Engineer: The target is the Streptomyces excreted virulence factor EspC: MPQPDNPAHTDSQTVAQRIEALYGQPLAELEALADVPESTLLAALTGNHSALAFAERNIAFQLERLRELTSPEREIGRFDAGHILDCARRIAESVATRDAYAKSTGAVLGGLRRTTAPDTQPPAPPVSAAPTAATSRTR

The starting antibody Fv, numbered sequentially along each chain, is: VH: QVQLQESGAGLVKPSETLSLTCGVAGGSISDDFWSWIRQPPGKGLEWIGEIDSSGVTNYNPSLKSRVTISVDTSKSQFSLKLSSVTAADTAVYYCARANVKLNPFGYFDYWGQGTLVTVSS VL: DIQMTQSPSILSASVGDRVTITCRASQSISFDLAWYQQKPGKAPTLVIYDTSKLQSGVPSRFSGTESGTEFTLTISSLQPDDFATYYCQQAYNLSPTFGQGTKLEIK

The predicted pose of the binder on its target:
């Protein structure tokens, strides 16, 4: 494989590491800096990371809920059947969201590396200015 | 056990900005979403908005043009500013934890004691 | 916005009674519903989440059920400590909303 195999890593962890490498700071500090008006790129990257992390969390949550709903001891009535369908639908939606944000954020981060020649200069905007991340809070 | 406590001025003049702070003790602010919820005297509960430790916010659409919520993780605090207040903003204001482990959209399992804010001339 | 409509607005009952409080959602919310209890001058406390799961420390006389978009909180044998206002809350989307409340009073 061209990359190390680490099944414990998530797409959001990978994106977080790439953002931190790009800016040379921990993500938590970058998220605080994304709260100012002139930092639209930083706000977009941190907002996309947050949406990606929420989608991953929701997938895990809905999978566990699905295990409970389909327990062999459970009597399956018509309301239970509806809950199972809704759970599966929300999993599918969150998987699509996860994949879209991982792809789009990965492409943006890849583009930034190509436009910045390797040297000692930071590749990111030099000012700590960004609006609050515009992602809907999705957990 | 998580404990929350609201603080701020209890009287605000019309057209000014209501400002409150919630202190969080006995737990980590970094893992959940933190909400402001208000209750006009004798009336029901209205969710105002929320913030996580990274500064990501989500506001009640009916209030969002006047609401700012912020977080200071080093002090384990988050705050509410509500601008251009009128008598309709008189309410008890609560801070609360939205427990996202119970549900990604949140159930409120810890609440502050509440603080009455009166908007009056 | 998902509207949550509670009934009745006020319920008078005696200690030992079985009482039910109803909450109806304006659309399907799966089973993403919580019940809160609020006593005068105090903050609400979480009683039930996910329609029927009791929060830690809540007596087993409290229970919750659903039928479509209608959700019911039941107290099987009312105790003096249970006289309070009860609110439902949906957790189906990013915009949580509460019912308008049901005040449970001593008869």
């Amino acid at each position: 494989m061209p990359q190390p195999d680490n099944p414990a890593h998530t797409d959001s962890q990978t994106v977080a590491q790439r953002i931190e490498a790009l800016y040379g700071q921990p993500l938590a500090e970058l998220e605080a800096l994304a709260d100012v008006p002139e930092s639209t790129l930083l706000a977009a990257l941190t907002g996309n990371h947050s949406a990606l992390a929420f989608a991953e969390r929701n997938i895990a949550f809905q999978l566990e809920r699905l295990r409970e709903l389909t327990s062999p001891e459970r009597e399956i009535g018509r309301f239970d059947a509806g809950h199972i369908l809704d759970c599966a639908r929300r999993i599918a939606e969150s998987v699509a969201t996860r994949d879209a944000y991982a792809k789009s954020t990965g492409a943006v981060l890849g583009g930034l590396r190509r436009t910045t020649a390797p040297d000692t200069q930071p590749p990111a905007p030099p000012v700590s200015a960004a609006p609050t991340a515009a992602t809907s809070r999705t957990r | 056990q998580v404990q929350l406590q609201e603080s701020g001025a209890g009287l605000v003049k019309p057209s000014e900005t209501l400002s409150l702070t919630c202190g969080v003790a006995g737990g980590s602010i970094s893992d959940d979403f933190w909400s402001w919820i208000r209750q006009p005297p004798g009336k029901g509960l209205e969710w105002i908005g929320e913030i996580d430790s990274s500064g990501v916010t989500n506001y009640n659409p009916s209030l969002k043009s006047r609401v700012t919520i912020s977080v200071d993780t080093s002090k384990s605090q988050f705050s509410l500013k509500l601008s251009s207040v009128t008598a309709a903003d008189t309410a008890v204001y609560y801070c609360a934890r939205a427990n996202v482990k119970l549900n990604p959209f949140g159930y409120f399992d810890y609440w502050g004691q509440g603080t009455l804010v009166t908007v009056s001339s | 916005d998902i509207q949550m409509t509670q009934s009745p607005s006020i319920l008078s009952a005696s200690v030992g009674d079985r009482v039910t409080i109803t909450c109806r959602a304006s659309q399907s919310i799966s089973f993403d519903l919580a019940w809160y209890q609020q006593k005068p001058g105090k903050a609400p406390t979480l009683v039930i989440y996910d329609t029927s799961k009791l929060q830690s420390g809540v007596p087993s006389r409290f229970s919750g059920t659903e039928s479509g978009t209608e959700f019911t909180l039941t107290i099987s044998s009312l105790q003096p400590d249970d006289f309070a206002t009860y609110y439902c809350q949906q957790a189906y989307n990013l915009s949580p909303t509460f019912g308008q409340g049901t005040k449970l009073e001593i008869k």

Analyst: All the structures and outcomes here come from computed models of the interface, not from measurements.

Engineer: I'm curious whether VH Val100 to Trp with VH Leu102 to Gln is predicted to hold the target more firmly than the starting design does.

Analyst: No, far less firmly in the prediction. In CDR-H3, Val100 rests against target Arg139, and Leu102 grazes target Phe61. The variant cannot be placed reliably, so its contacts are unknown and neither replacement can be singled out.

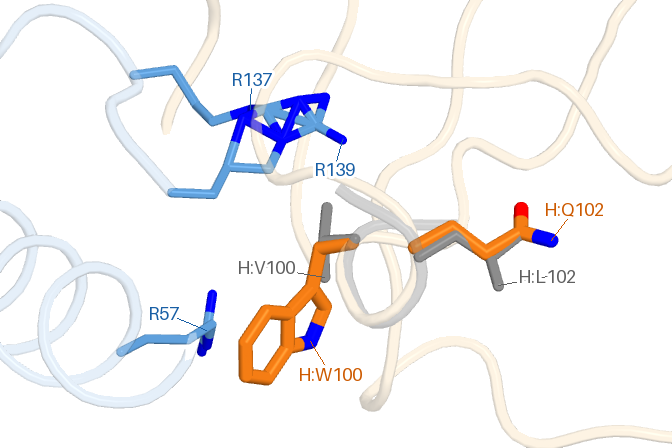
VH Val100 to Trp and Leu102 to Gln are overlaid on the earlier pose, with old side chains gray, new ones orange, and target Arg57, Arg137 and Arg139 blue. Dashes in these pictures mark polar contacts in a single prediction; the description keeps to bonds found in a majority of the models.

Engineer: Is the interaction likely to be reinforced by VH Leu102 to Asp?

Analyst: No, it is predicted to be badly undermined. Leucine only brushes target Phe61, and the variant has no dependable pose. A charge may be unwelcome here, but so light a contact hardly explains the loss.

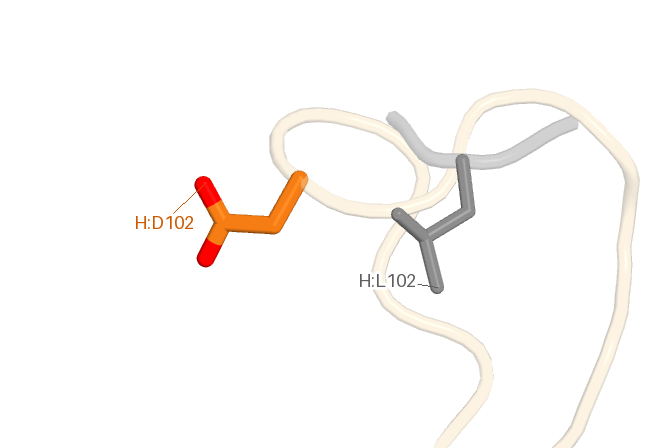
VH Leu102 to Asp is overlaid on the earlier pose, with no target residue near enough to draw.

Engineer: Would ordering VH Ser54 to Thr with VH Val100 to Glu give me a better predicted binder?

Analyst: No, a roughly equivalent one is expected. The pose shifts, and VH position 54 trades a faint contact with target Glu31 for one with Ala28. VH positions 100, 33 and 50 all let go of target Arg139. New contacts may compensate: VH Phe33, VH Asn103 and VL Leu94 meet target Arg57, Phe61 and Phe54, respectively. The starting design remains the running best.

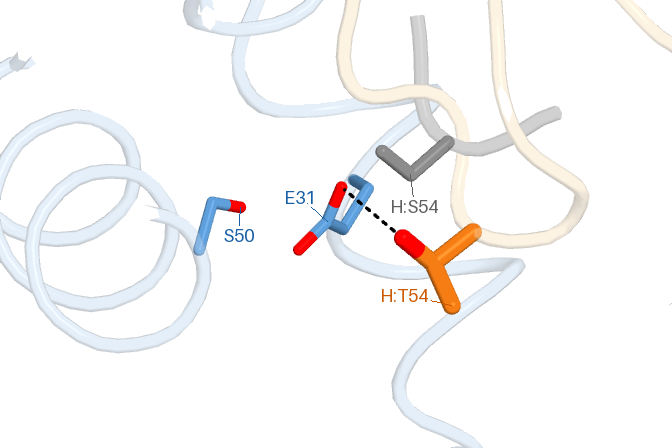
VH Ser54 to Thr is shown with target Glu31 and Ser50.

Engineer: Does the variant with VH Asn103 to Pro and VL Lys53 to Arg enhance modelled binding?

Analyst: No, it sharply reduces predicted binding. VH Asn103 skims target Phe61 and Arg65, while VL Lys53 forms a salt bridge with target Glu68. No trustworthy pose emerges afterward. Arginine keeps the charge, so proline distorting CDR-H3 is plausible, though this round cannot separate them.

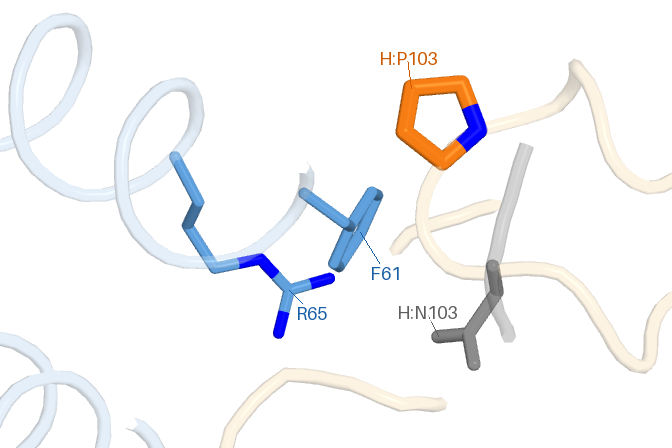
VH Asn103 to Pro is overlaid on the earlier pose beside target Phe61 and Arg65.

Engineer: Is VH Val56 to Leu with VL Phe31 to Tyr expected to increase affinity?

Analyst: Yes, a large increase is expected, and both enter the running best. In CDR-H2, valine touched target Ser50 and Arg137, whereas the longer leucine lies against Ser50, Ala53 and Phe54, a largely nonpolar helical patch. In CDR-L1, tyrosine keeps the ring's contacts with target Arg65, Leu69 and His83 and adds a hydrogen bond to Arg65. VL Leu94 also gains target Phe54. Either replacement, or both, could be responsible.

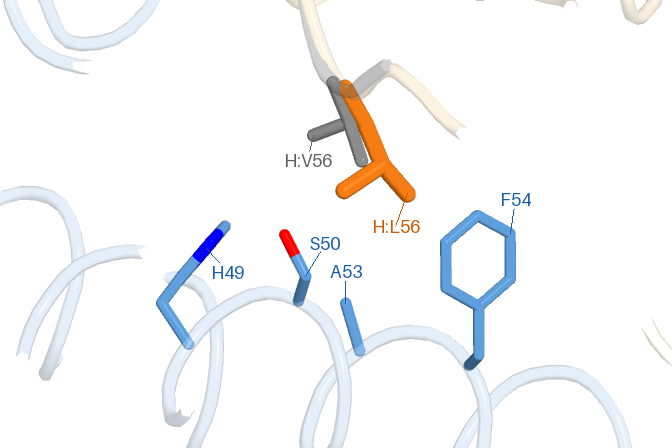
VH Val56 to Leu is shown with target His49, Ser50, Ala53 and Phe54, the old binder overlaid on the new pose.

Engineer: I'm curious whether VH Pro104 to Asp leaves the target bound more firmly in the model than the running best does.

Analyst: No, much less firmly, by prediction. Proline sits against target Arg57 and Phe61, with a backbone hydrogen bond to Arg57. Aspartate could in principle pair with that arginine, yet the variant finds no convincing placement. The loop may depend on proline's rigid ring.

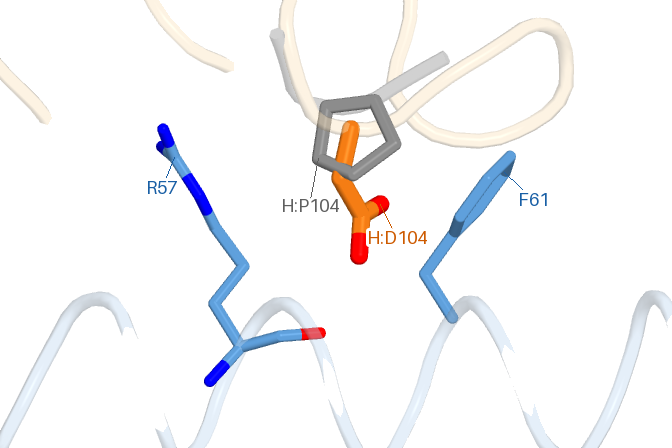
VH Pro104 to Asp is overlaid on the earlier pose beside target Arg57 and Phe61.

Engineer: Is VL Tyr92 to Glu likely to reinforce the interaction?

Analyst: No, it is predicted to undermine it severely. This CDR-L3 tyrosine hydrogen-bonds to target Asp86 and Arg89, and lies along Arg90 with a backbone hydrogen bond there too. The variant's pose is unresolved, but glutamate removes the ring and might repel target Asp86.

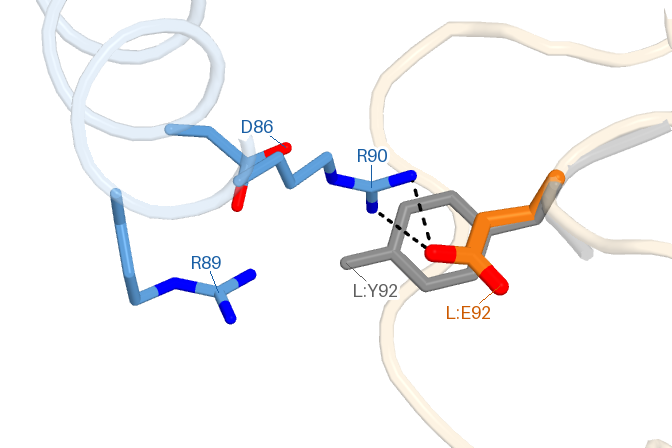
VL Tyr92 to Glu is shown with target Asp86, Arg89 and Arg90.

Engineer: Does VH Phe105 to Glu with VL Ser30 to Gln enhance predicted binding?

Analyst: No, it greatly reduces modelled binding. VH Phe105 leans on target Asn58, and VL Ser30 lightly contacts target Arg65, His83 and Asp86. The new contacts cannot be established. Trading an aromatic ring for a charge may be costly, but the glutamine could also contribute.

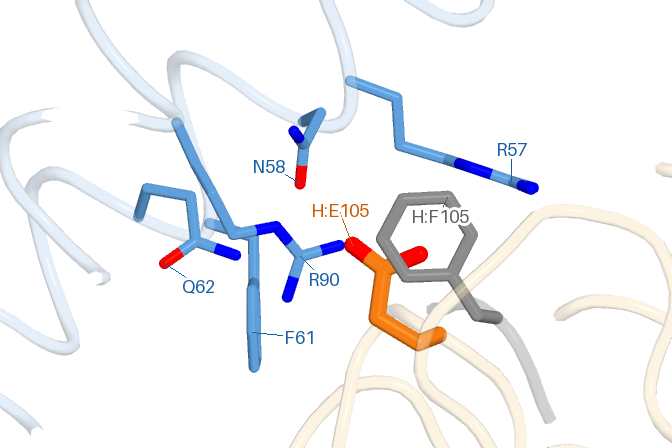
VH Phe105 to Glu is overlaid on the earlier pose with target Arg57, Asn58, Phe61, Gln62 and Arg90.

Engineer: Would VH Ser54 to Val with VL Tyr31 to Phe be expected to give me a better binder?

Analyst: No, a worse one is predicted. VH Ser54 has no stable partner, and valine only grazes target Ala28. VL Phe31 still meets target Arg65, Leu69 and His83 but lacks the hydrogen bond to Arg65. That suggests the hydroxyl matters, although the valine's effect is not separated out.

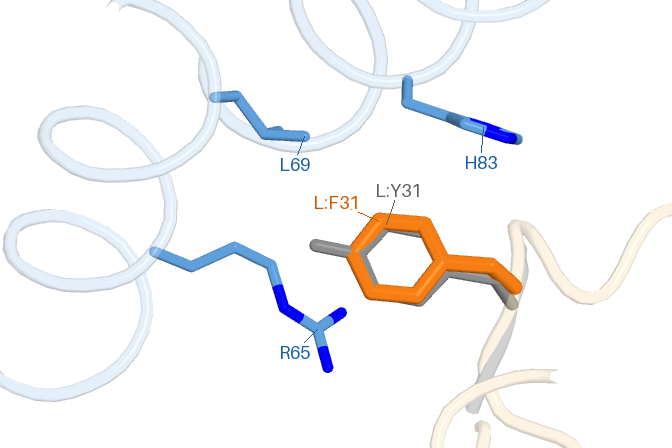
VL Tyr31 to Phe is shown with target Arg65, Leu69 and His83.

Engineer: Is VH Ser54 to Val with VH Leu56 to Ser expected to raise affinity?

Analyst: No, a decrease is expected. Leucine covered target Ser50, Ala53 and Phe54, while the small, polar serine merely skims Glu31 and Ser50. In the shifted pose, VH Val54 brushes target Glu31 and VL Tyr92 settles against target Asp86. Lost nonpolar contact is a plausible cause, but this round shares the valine with the previous one, so it remains a suspect.

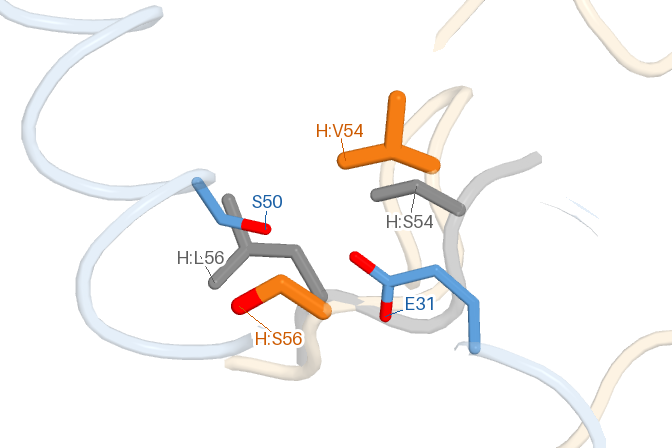
VH Leu56 to Ser and Ser54 to Val are shown with target Glu31 and Ser50, the old binder overlaid on the new pose.

Engineer: I wonder whether VH Tyr59 to Arg is predicted to hold the target more firmly than the running best does.

Analyst: Yes, more firmly in the prediction, and it joins the running best. This CDR-H2 tyrosine had no lasting contact. Arginine forms a salt bridge with Asp35 in a target loop, and the pose shifts. Its length and positive charge probably bring that acid within reach.

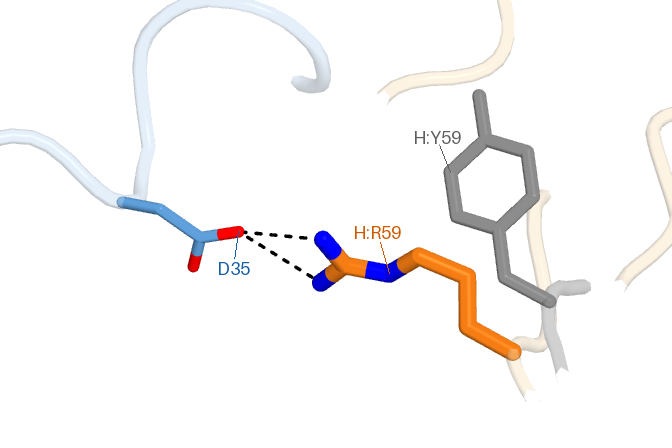
VH Tyr59 to Arg is shown with target Asp35.

Engineer: Is the interaction likely to be reinforced by VH Asp52 to Trp with VL Tyr31 to Asp?

Analyst: No, it is predicted to be heavily undermined. Tryptophan lies against target Ala53, Phe54 and Arg57 but gives up the salt bridge to Arg57. VL Asp31 exchanges the hydrogen bond to target Arg65 for a salt bridge, keeping His83 but losing Leu69. VH Phe33 loses target Phe54, VH Leu56 loses target Ala53, and the hydrogen bond to target Asp86 passes from VL Tyr92 to VL Ser30. The new contacts apparently cannot repay this disruption.

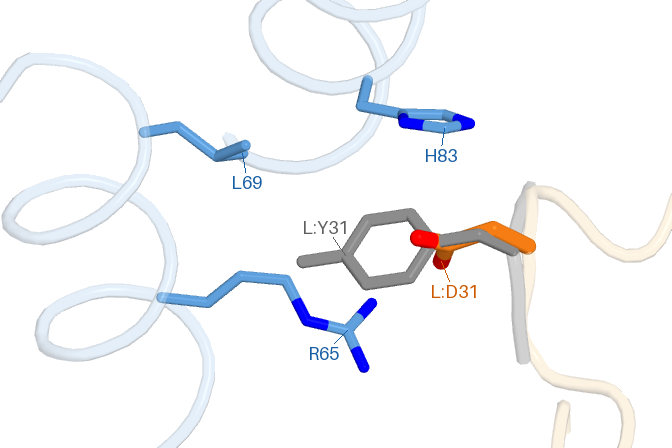
VL Tyr31 to Asp is shown with target Arg65, Leu69 and His83.

Engineer: Does the variant with VH Leu56 to Gln and VH Thr57 to Val enhance computed binding?

Analyst: No, predicted binding falls steeply. Glutamine hydrogen-bonds to target Ser50 and meets Arg137, but leaves Ala53 and Phe54. Valine, lacking a hydroxyl, loses threonine's hydrogen bond to target Glu31 and just reaches Arg137. As the pose moves, VH Phe33 loses target Phe54 and VH Asp52 loses its salt bridge to target Arg57. Both polarity changes may contribute.

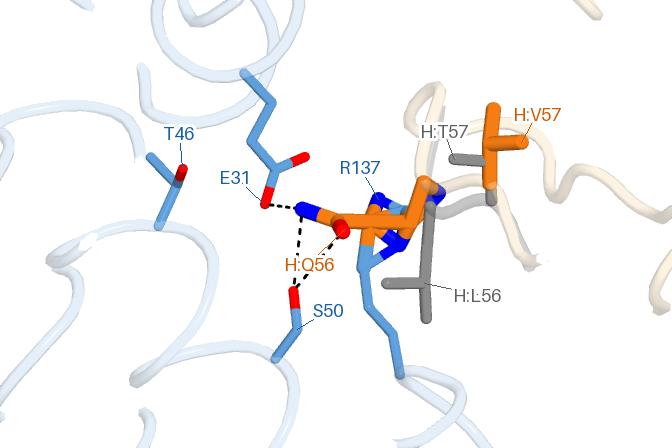
VH Leu56 to Gln and Thr57 to Val are shown with target Glu31, Thr46, Ser50 and Arg137, the old binder overlaid on the new pose.

Engineer: Is VL Tyr31 to Val expected to increase affinity?

Analyst: No, a decrease is expected. The pose shifts, and valine retains only target His83, losing Leu69 and Arg65 along with the hydrogen bond. This lone replacement suggests the site rewards tyrosine's reach and polar tip.

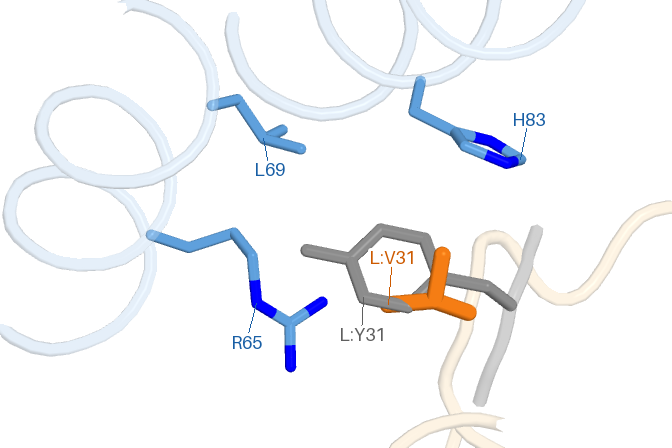
VL Tyr31 to Val is shown with target Arg65, Leu69 and His83.

Engineer: Would ordering VH Pro104 to Ile give me a better predicted binder than I have now?

Analyst: No, a far worse one is predicted. Both side chains rest against target Arg57 and Phe61, so the contacts do not explain it. Since aspartate also fares badly, proline's constraint on the backbone may be what matters.

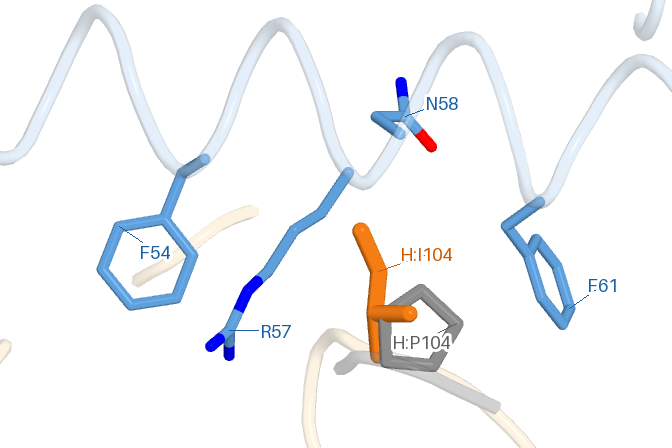
VH Pro104 to Ile is shown with target Phe54, Arg57, Asn58 and Phe61.

Engineer: Which design comes out best overall?

Analyst: The one carrying VH Val56 to Leu, VH Tyr59 to Arg and VL Phe31 to Tyr. It is predicted to bind far better than the start, with moderate confidence in the interface. Its sequence is: VH: QVQLQESGAGLVKPSETLSLTCGVAGGSISDDFWSWIRQPPGKGLEWIGEIDSSGLTNRNPSLKSRVTISVDTSKSQFSLKLSSVTAADTAVYYCARANVKLNPFGYFDYWGQGTLVTVSS VL: DIQMTQSPSILSASVGDRVTITCRASQSISYDLAWYQQKPGKAPTLVIYDTSKLQSGVPSRFSGTESGTEFTLTISSLQPDDFATYYCQQAYNLSPTFGQGTKLEIK

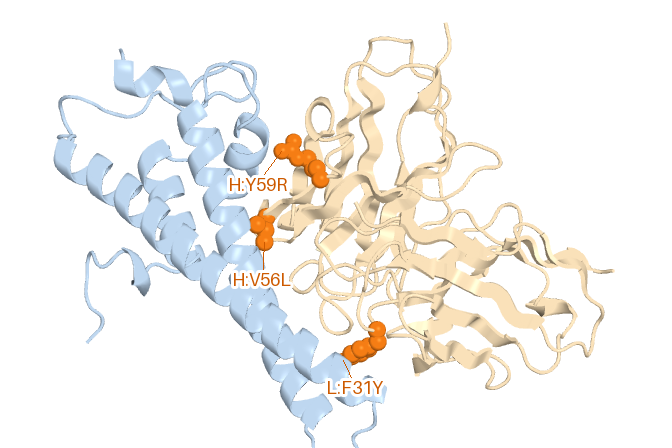
The whole final complex shows the target in pale blue, the binder in pale orange, and the side chains changed from the start as orange spheres.

Engineer: What does this target want from a binder?

Analyst: The predictions favor complementary charges around snug nonpolar contacts. Acids meet the target's arginines: VH Asp52 pairs with Arg57, VL Asp32 with Arg65 and Arg90, and VL Asp50 with Arg65. A long, positive side chain at VH position 59 adds target Asp35.

They favor leucine at VH position 56 against target Ala53 and Phe54, with VH Phe33 and VL Leu94 also meeting that phenylalanine. VH position 104 prefers proline beside target Arg57 and Phe61. Tyrosine suits VL positions 31 and 92, offering a ring and hydrogen bonding toward target Arg65 in the first case, and toward Asp86, Arg89 and Arg90 in the second. VH Thr57 and Phe105 look worth keeping, though they, like VH Asp52 and Leu56, change only in paired replacements.

The predictions disfavor acids at VH positions 102 and 104 or VL position 92, and a small side chain at VL position 31. Less certainly, they disfavor polar residues at VH position 56. Despite the site's many arginines, no variant that trades a contacting ring for a negative charge is predicted to improve binding.